Designing a minibinder for a sugar transferase

This site poses a mixed chemical problem: its strands offer backbone hydrogen bonds, its helices carry oily side chains, and its loops hold charges that are costly to strip of water. The target is undecaprenyl-phosphate 4-deoxy-4-formamido-L-arabinose transferase from Gammaproteobacteria, and the binder has 88 residues. All structures and binding effects here are computed rather than measured.

Target sequence: MFTYPPVKKVSVVIPVYNEQESLPELIRRTDAACATLDRQYEILLVDDGSSDESARMLTEAAEAEGSHVVAVLLNRNYGQHSAIMAGFSHATGDLIITLDADLQNPPEEIPRLVAKADEGYDVVGTVRAEPPGYLLPQKRVEDDQPPDSTYHR

Starting binder: RIIYEDEFFDSDEEEILFFLILVQIYILAKEYYGENSIIPINKNKLRRRVEEFREEHDYDHDEDDEEGSEKIAEHVLRDIIRERRRRR

This is the structural model for those sequences.
Amino acid sequence: MFTYPPVKKVSVVIPVYNEQESLPELIRRTDAACATLDRQYEILLVDDGSSDESARMLTEAAEAEGSHVVAVLLNRNYGQHSAIMAGFSHATGDLIITLDADLQNPPEEIPRLVAKADEGYDVVGTVRAEPPGYLLPQKRVEDDQPPDSTYHR
Amino acid sequence: RIIYEDEFFDSDEEEILFFLILVQIYILAKEYYGENSIIPINKNKLRRRVEEFREEHDYDHDEDDEEGSEKIAEHVLRDIIRERRRRR
């Protein structure tokens, strides 16, 4: 018999760059979703050198009494992946969940994903939205043409 | 709590490499599952997989760069997906 130790603490990492308009809803919804988890959590909001009100809003959220928000403030814009890396380096949770600040991925999915992690998965994709035909784990990653297609929005 | 990040990282070289690998796993998983996917990452389990891979392949280069971290990440993610398929 083997067991999968349950996740004890969740770290949500969110890179932020000039997102003042979405931040109040993002923080509220993410905190509400995490509060249902019956376990410890933290929300790391990583400001990637924003020029709008984002950094101020993050610090105010982090300073609120009882807050689960951790504000990570970068001294300039380094790019989304660097901001995520900074969040990873400060995350103390067993499970790290990365969200985009634009709410394209609803934070209300967090509890379901945590339940999957409790089953022992190392990396969990969105189970409900797993697309057919995207399960080509070989040649696509070793293609000699790197993620040039990531510039086609 | 408020953290001011004035430099890239204050961690030792091994931790920096590990976090690079984690970011590469995140990137590859987003490509595999779709950019609209949320990708939970079990840090301790992935650290164990990365260490096991590096021990098996005797992979220990001072000049590990983004390419090296990407290849490790590809191997680890491929193994995870392969294991998931067997559990279905």

Each trial edits the baseline, the best design so far. Edited positions always belong to the binder.

1. What comes of I to L at position 3, F to Y at 19, A to E at 29 and E to D at 74? I3 rests against target V70, V72 and H90, and F19 against target M85, F88 and S89; A29 grazes target V123, and E74 has no steady partner. The design ranks much lower. L3 and Y19 keep those contacts, but E29 meets target V124 and the binder shifts. Charge beside an oily residue may be costly, though no edit is isolated.

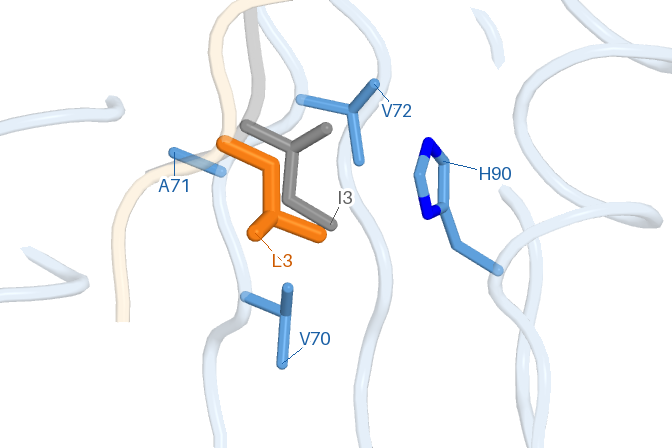
I to L at position 3 (old side chain gray, new orange), with target V70, A71, V72 and H90 in blue. Dashes in these pictures mark polar contacts in a single prediction; the description keeps to bonds found in a majority of the models.

2. How about R to A at position 1, Y to R at 33, N to L at 36 and I to N at 41? R1 pairs with target A71, Y33 touches target G125, N36 brushes target N105, and I41 contacts target F88 and I96. Predicted affinity is far lower. The binder moves, and N41 sits against target D94, without the backbone bond to I96. A polar side chain here may unsettle the strand pairing.

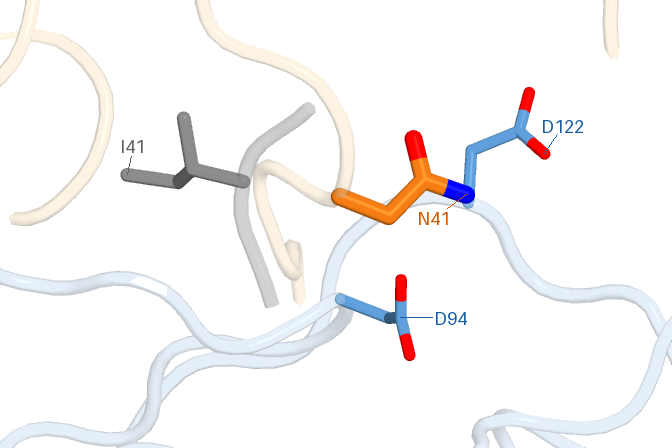
I to N at position 41 near target D94 and D122, with the old binder overlaid on the new pose.

3. What follows from E to V at position 5, F to L at 8, Y to N at 33 and I to W at 39? E5 hydrogen-bonds to target H90, F8 and Y33 touch target Y78 and G125 respectively, and I39 skims the target's strands. The set is expected to reduce affinity. W39 reaches target V123, but the H90 bond and G125 contact disappear, which may outweigh that gain.

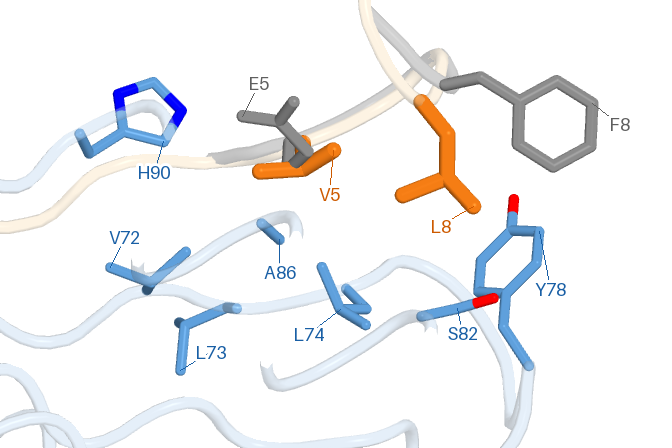
E to V at position 5 and F to L at 8, with target L73, L74, Y78 and H90.

4. What about I to L at position 3, L to V at 22, Y to M at 26 and E to K at 74? I3 lies along the target's strand, L22 touches target F88, Y26 meets target I84 and T98, and E74 is free. This design ranks lower. The edited residues keep their partners, but binder V23 loses target F88, suggesting a poorer fit between helices.

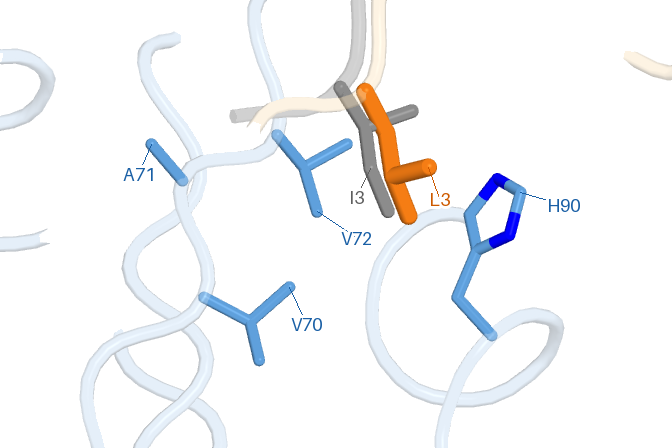
I to L at position 3, beside target V70, A71, V72 and H90.

5. What does R to S at position 85 do? R85 only brushes target L135. Predicted affinity is about the same, and the baseline stays. Serine finds no steady partner, so the arginine probably contributes little.

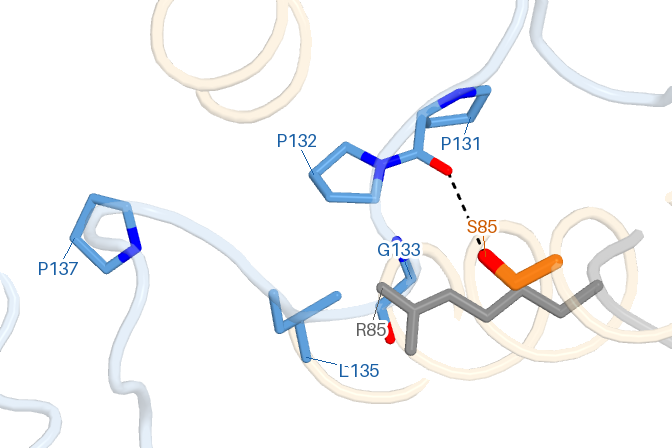
R to S at position 85, near target P132, L135 and P137.

6. How do L to K at position 22, I to V at 41, L to E at 46 and R to Q at 87 fare? L22 and I41 touch target F88, L46 touches target V123, and R87 grazes target Y4. The design ranks far lower. Its placement is too uncertain to read contacts from, but putting charges at two oily contact positions is a plausible cause.

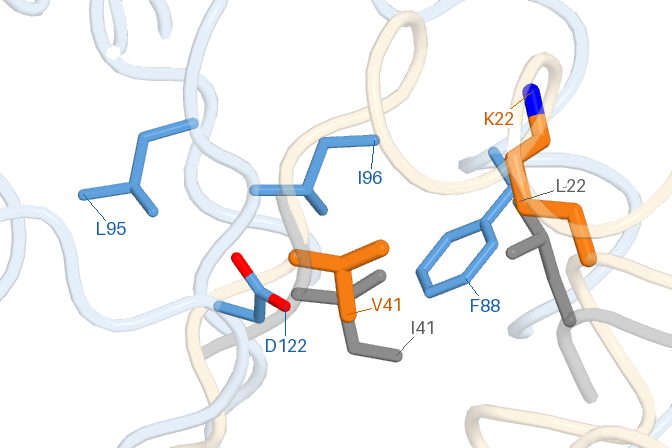
I to V at position 41 and L to K at 22, with target F88, L95, I96 and D122.

7. What happens with S to P at position 37? This loop serine lightly touches target N105 and T126. The variant is predicted to bind more weakly. P37 grazes target T98 and N105, and despite gains elsewhere, binder F9 and I41 lose target A86 and F88 respectively. Proline's rigid ring may constrain the loop leading into the second strand.

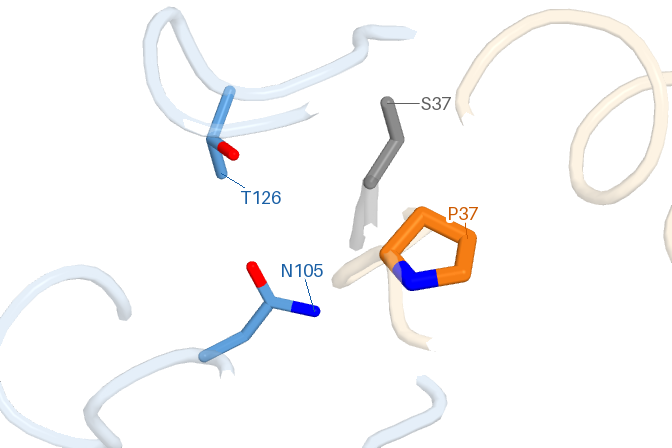
S to P at position 37, beside target N105 and T126.

8. How about Y to L at position 26? The tyrosine, on the first helix, leans against target I84 and T98. The edit is expected to enhance affinity and joins the baseline. Leucine keeps both partners, and binder Y33 gains target P131. A smaller, wholly nonpolar side chain may fit more comfortably in this setting.

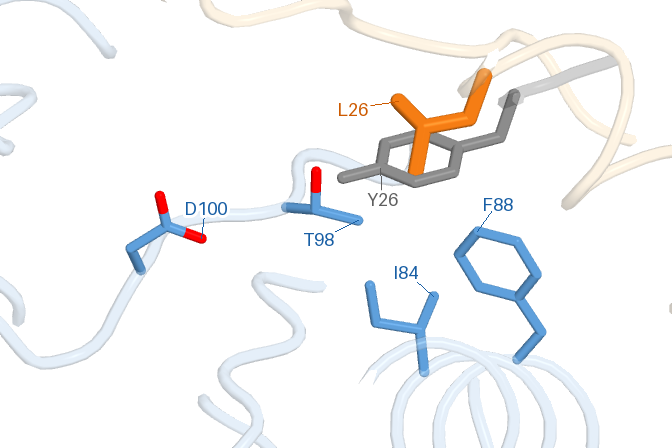
Y to L at position 26, with target I84, F88, T98 and D100.

9. What comes of E to V at position 5, L to I at 26, K to G at 43 and K to Y at 71? E5 bonds to target H90, L26 touches target I84 and T98, K43 contacts target A91, D94 and I96, and K71 is free. Predicted affinity is much lower. V5 lacks the H90 bond, I26 switches to target F88, and G43 keeps only its backbone bond to D94. Any of these changes could contribute.

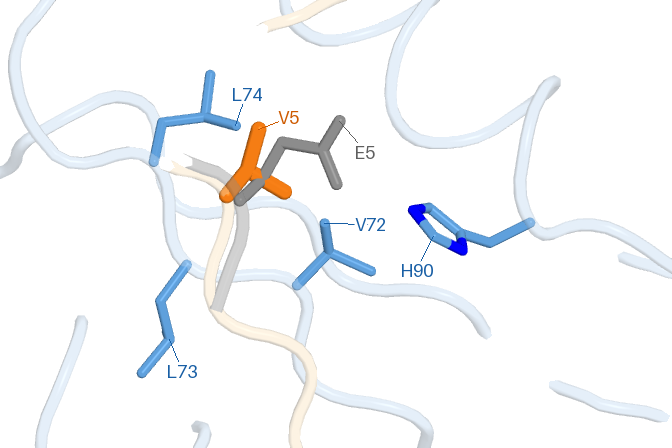
E to V at position 5, with target V72, L73, L74 and H90.

10. What does R to Y at position 49 do? R49, on the second helix, forms a salt bridge with target D122. The variant is predicted to bind far more weakly. Tyrosine lies against target R128 instead, and the binder shifts. As this is the only edit, the charge pair likely helps hold the binder in place.

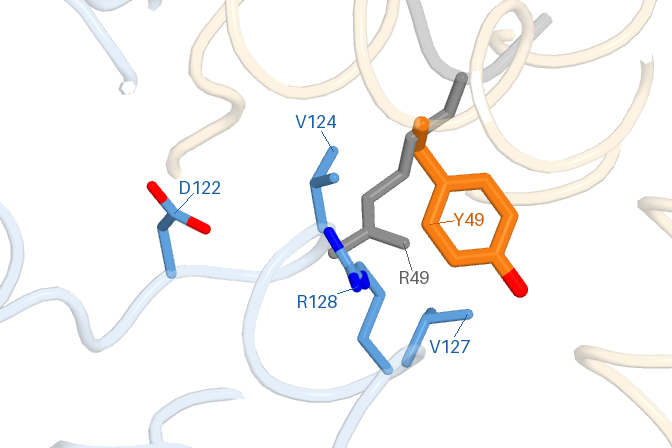
R to Y at position 49, with target D122, V124, V127 and R128.

11. What about F to M at position 9, I to A at 16, Y to K at 33 and I to S at 38? F9 and, faintly, I16 touch target M85; Y33 meets target G125 and P131; I38 nestles among target L99, N105, E109 and L113. The design ranks much lower. K33 bonds to target T126, while S38 hardly reaches its neighbors. Lost nonpolar bulk is a likely contributor.

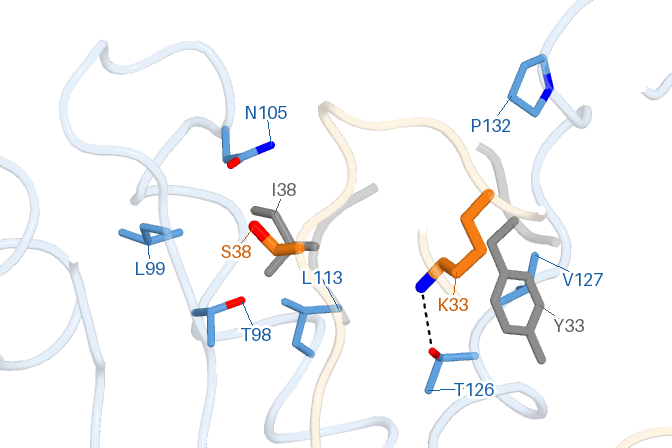
I to S at position 38 and Y to K at 33, with target L99, N105, L113 and T126.

12. How do I to G at position 39, I to M at 41, K to I at 71 and R to K at 87 fare? I39 skims the target's strands, I41 contacts target F88 and I96, K71 is free, and R87 grazes target Y121. Predicted affinity is far lower. M41 keeps its partners and G39 adds a backbone bond to target V124, so these contacts do not explain the drop. Glycine may make the strand too flexible.

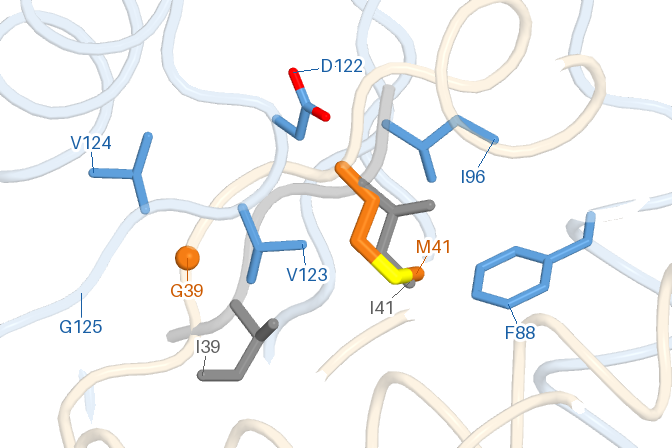
I to M at position 41 and I to G at 39, with target F88, I96 and V124.

13. What follows from E to I at position 7? This loop glutamate has no lasting target contact. The ranking is essentially unchanged, and the edit is not kept. Isoleucine merely brushes target Y78, probably burying too little surface to matter.

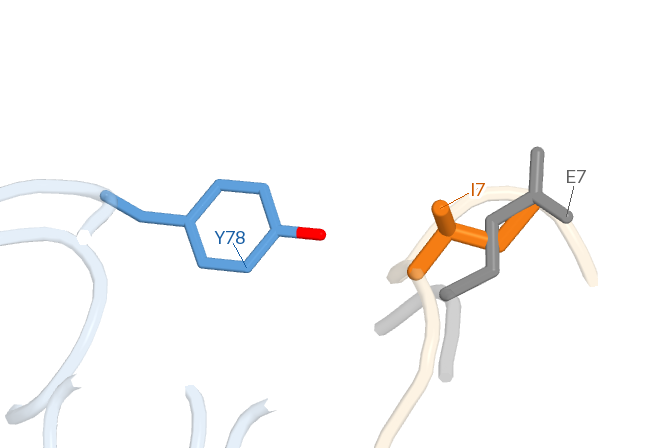
E to I at position 7, near target Y78.

14. What happens with P to M at position 40, K to I at 43, K to R at 45 and R to K at 87? P40 sits among target L95, I97, L113 and V124; K43 contacts target A91, D94 and I96; K45 meets target G120 and D122; R87 grazes target Y121. The design is predicted to bind more tightly, and all four edits enter the baseline. M40 extends to target A117 and Y121, I43 lies against D94 and I96, and R45 adds a salt bridge to D122, while K87 is free. Fuller packing and charge pairing may both help, but the credit cannot be divided.

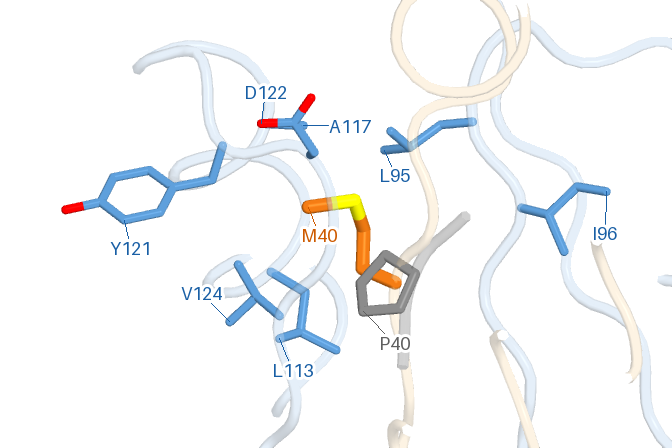
P to M at position 40, with target L95, L113, A117, Y121 and V124.

15. How about L to R at position 20, L to Y at 26, N to D at 36 and R to K at 45? L20 touches target M85, L26 meets target I84 and T98, N36 bonds to target N105, and R45 bridges to target D122. Predicted affinity hardly changes, and the baseline stands. K45 loses the salt bridge, Y26 adds target F88, and the others keep their partners. Effects may cancel, or L26 and R45 may matter little in this combination.

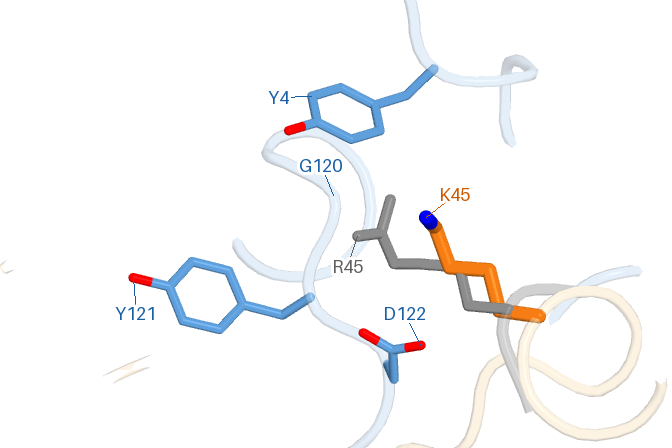
R to K at position 45, with target Y4, G120, Y121 and D122.

16. What does D to E at position 6 do? D6 lightly touches target N75 and Y78. The design ranks about the same and is not carried forward. Glutamate still grazes N75, and its extra length seems unimportant in this loop.

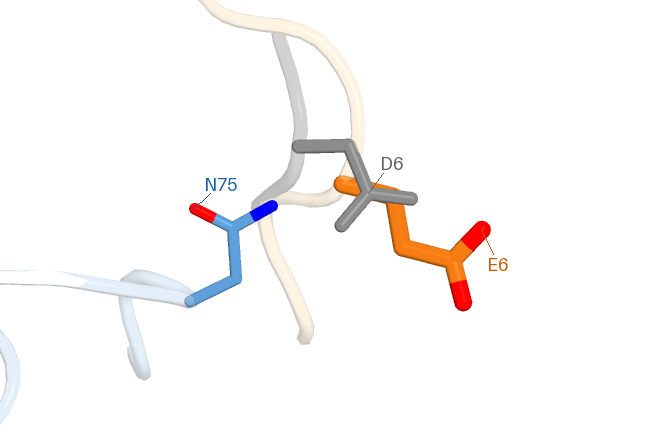
D to E at position 6, near target N75.

17. What comes of N to R at position 44? N44 makes faint contact with target P5 and D94. The edit is expected to reduce affinity. Arginine forms a salt bridge with D94, but binder L28 and E31 lose target Y134, binder Y32 loses its bond to target A129, and binder E83 nears the like-charged target D122. These costs may outweigh the new pair.

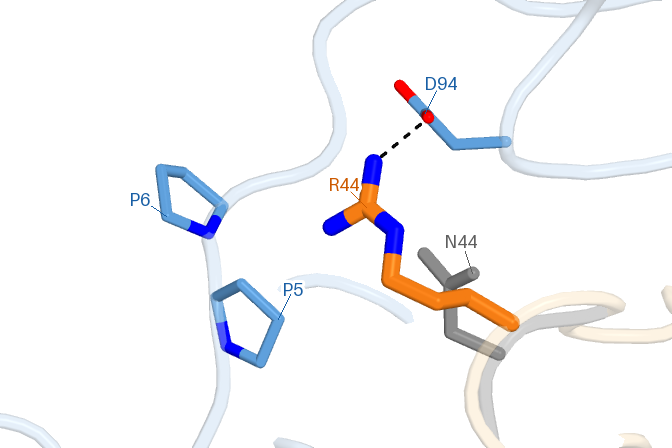
N to R at position 44, with target P5, P6 and D94.

18. What about R to Q at position 85? R85 now rests against target P137. Predicted affinity stays about level, and the baseline is retained. Glutamine only skims target L136 and P137, again suggesting a dispensable contact.

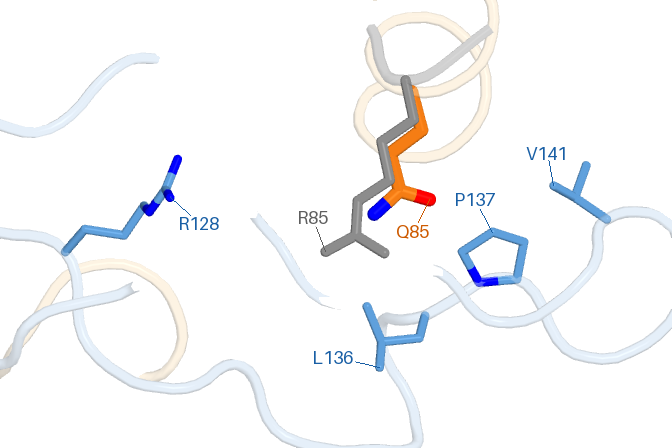
R to Q at position 85, with target R128, L136, P137 and V141.

The best design comes from trial 14, carrying L26 from trial 8 along with M40, I43, R45 and K87. It ranks higher than the start, and its interface is confidently predicted.

Final binder: RIIYEDEFFDSDEEEILFFLILVQILILAKEYYGENSIIMININRLRRRVEEFREEHDYDHDEDDEEGSEKIAEHVLRDIIRERRRKR

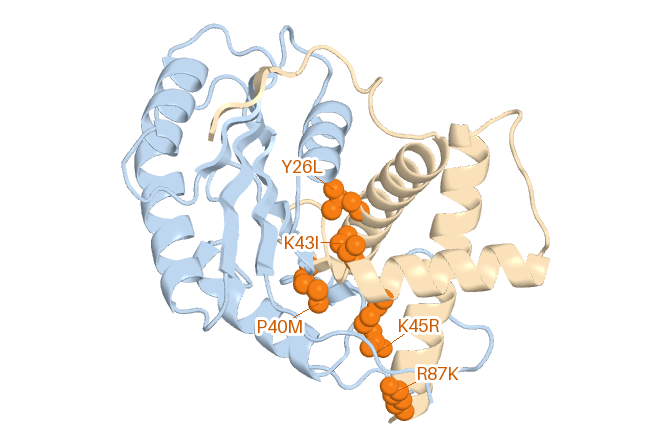
The final complex, with the target pale blue, the binder pale orange and side chains that differ from the start as orange spheres.

The predictions favor a binder that pairs backbones in two places: positions 1 to 5 with target A71 and L73, and positions 39 to 43 with target D94, I96, T98, D122 and V124. Around these, they favor nonpolar side chains: F19, L22, V23 and L26 against the target helix bearing I84, M85 and F88, and I38 and M40 beside target L113, followed by isoleucine at 41 and 43. Most of these preferences rest on grouped edits. The clearest single-edit evidence supports leucine at 26, at least in its original setting, and arginine at 49 facing target D122.

The predictions argue against proline at 37 and, less directly, against glycine in the pairing segment and polar or charged replacements at 22, 38, 41 and 46. Positions 6, 7 and 85 tolerate the edits tried, and an added salt bridge is not favored when it comes with losses elsewhere in the interface.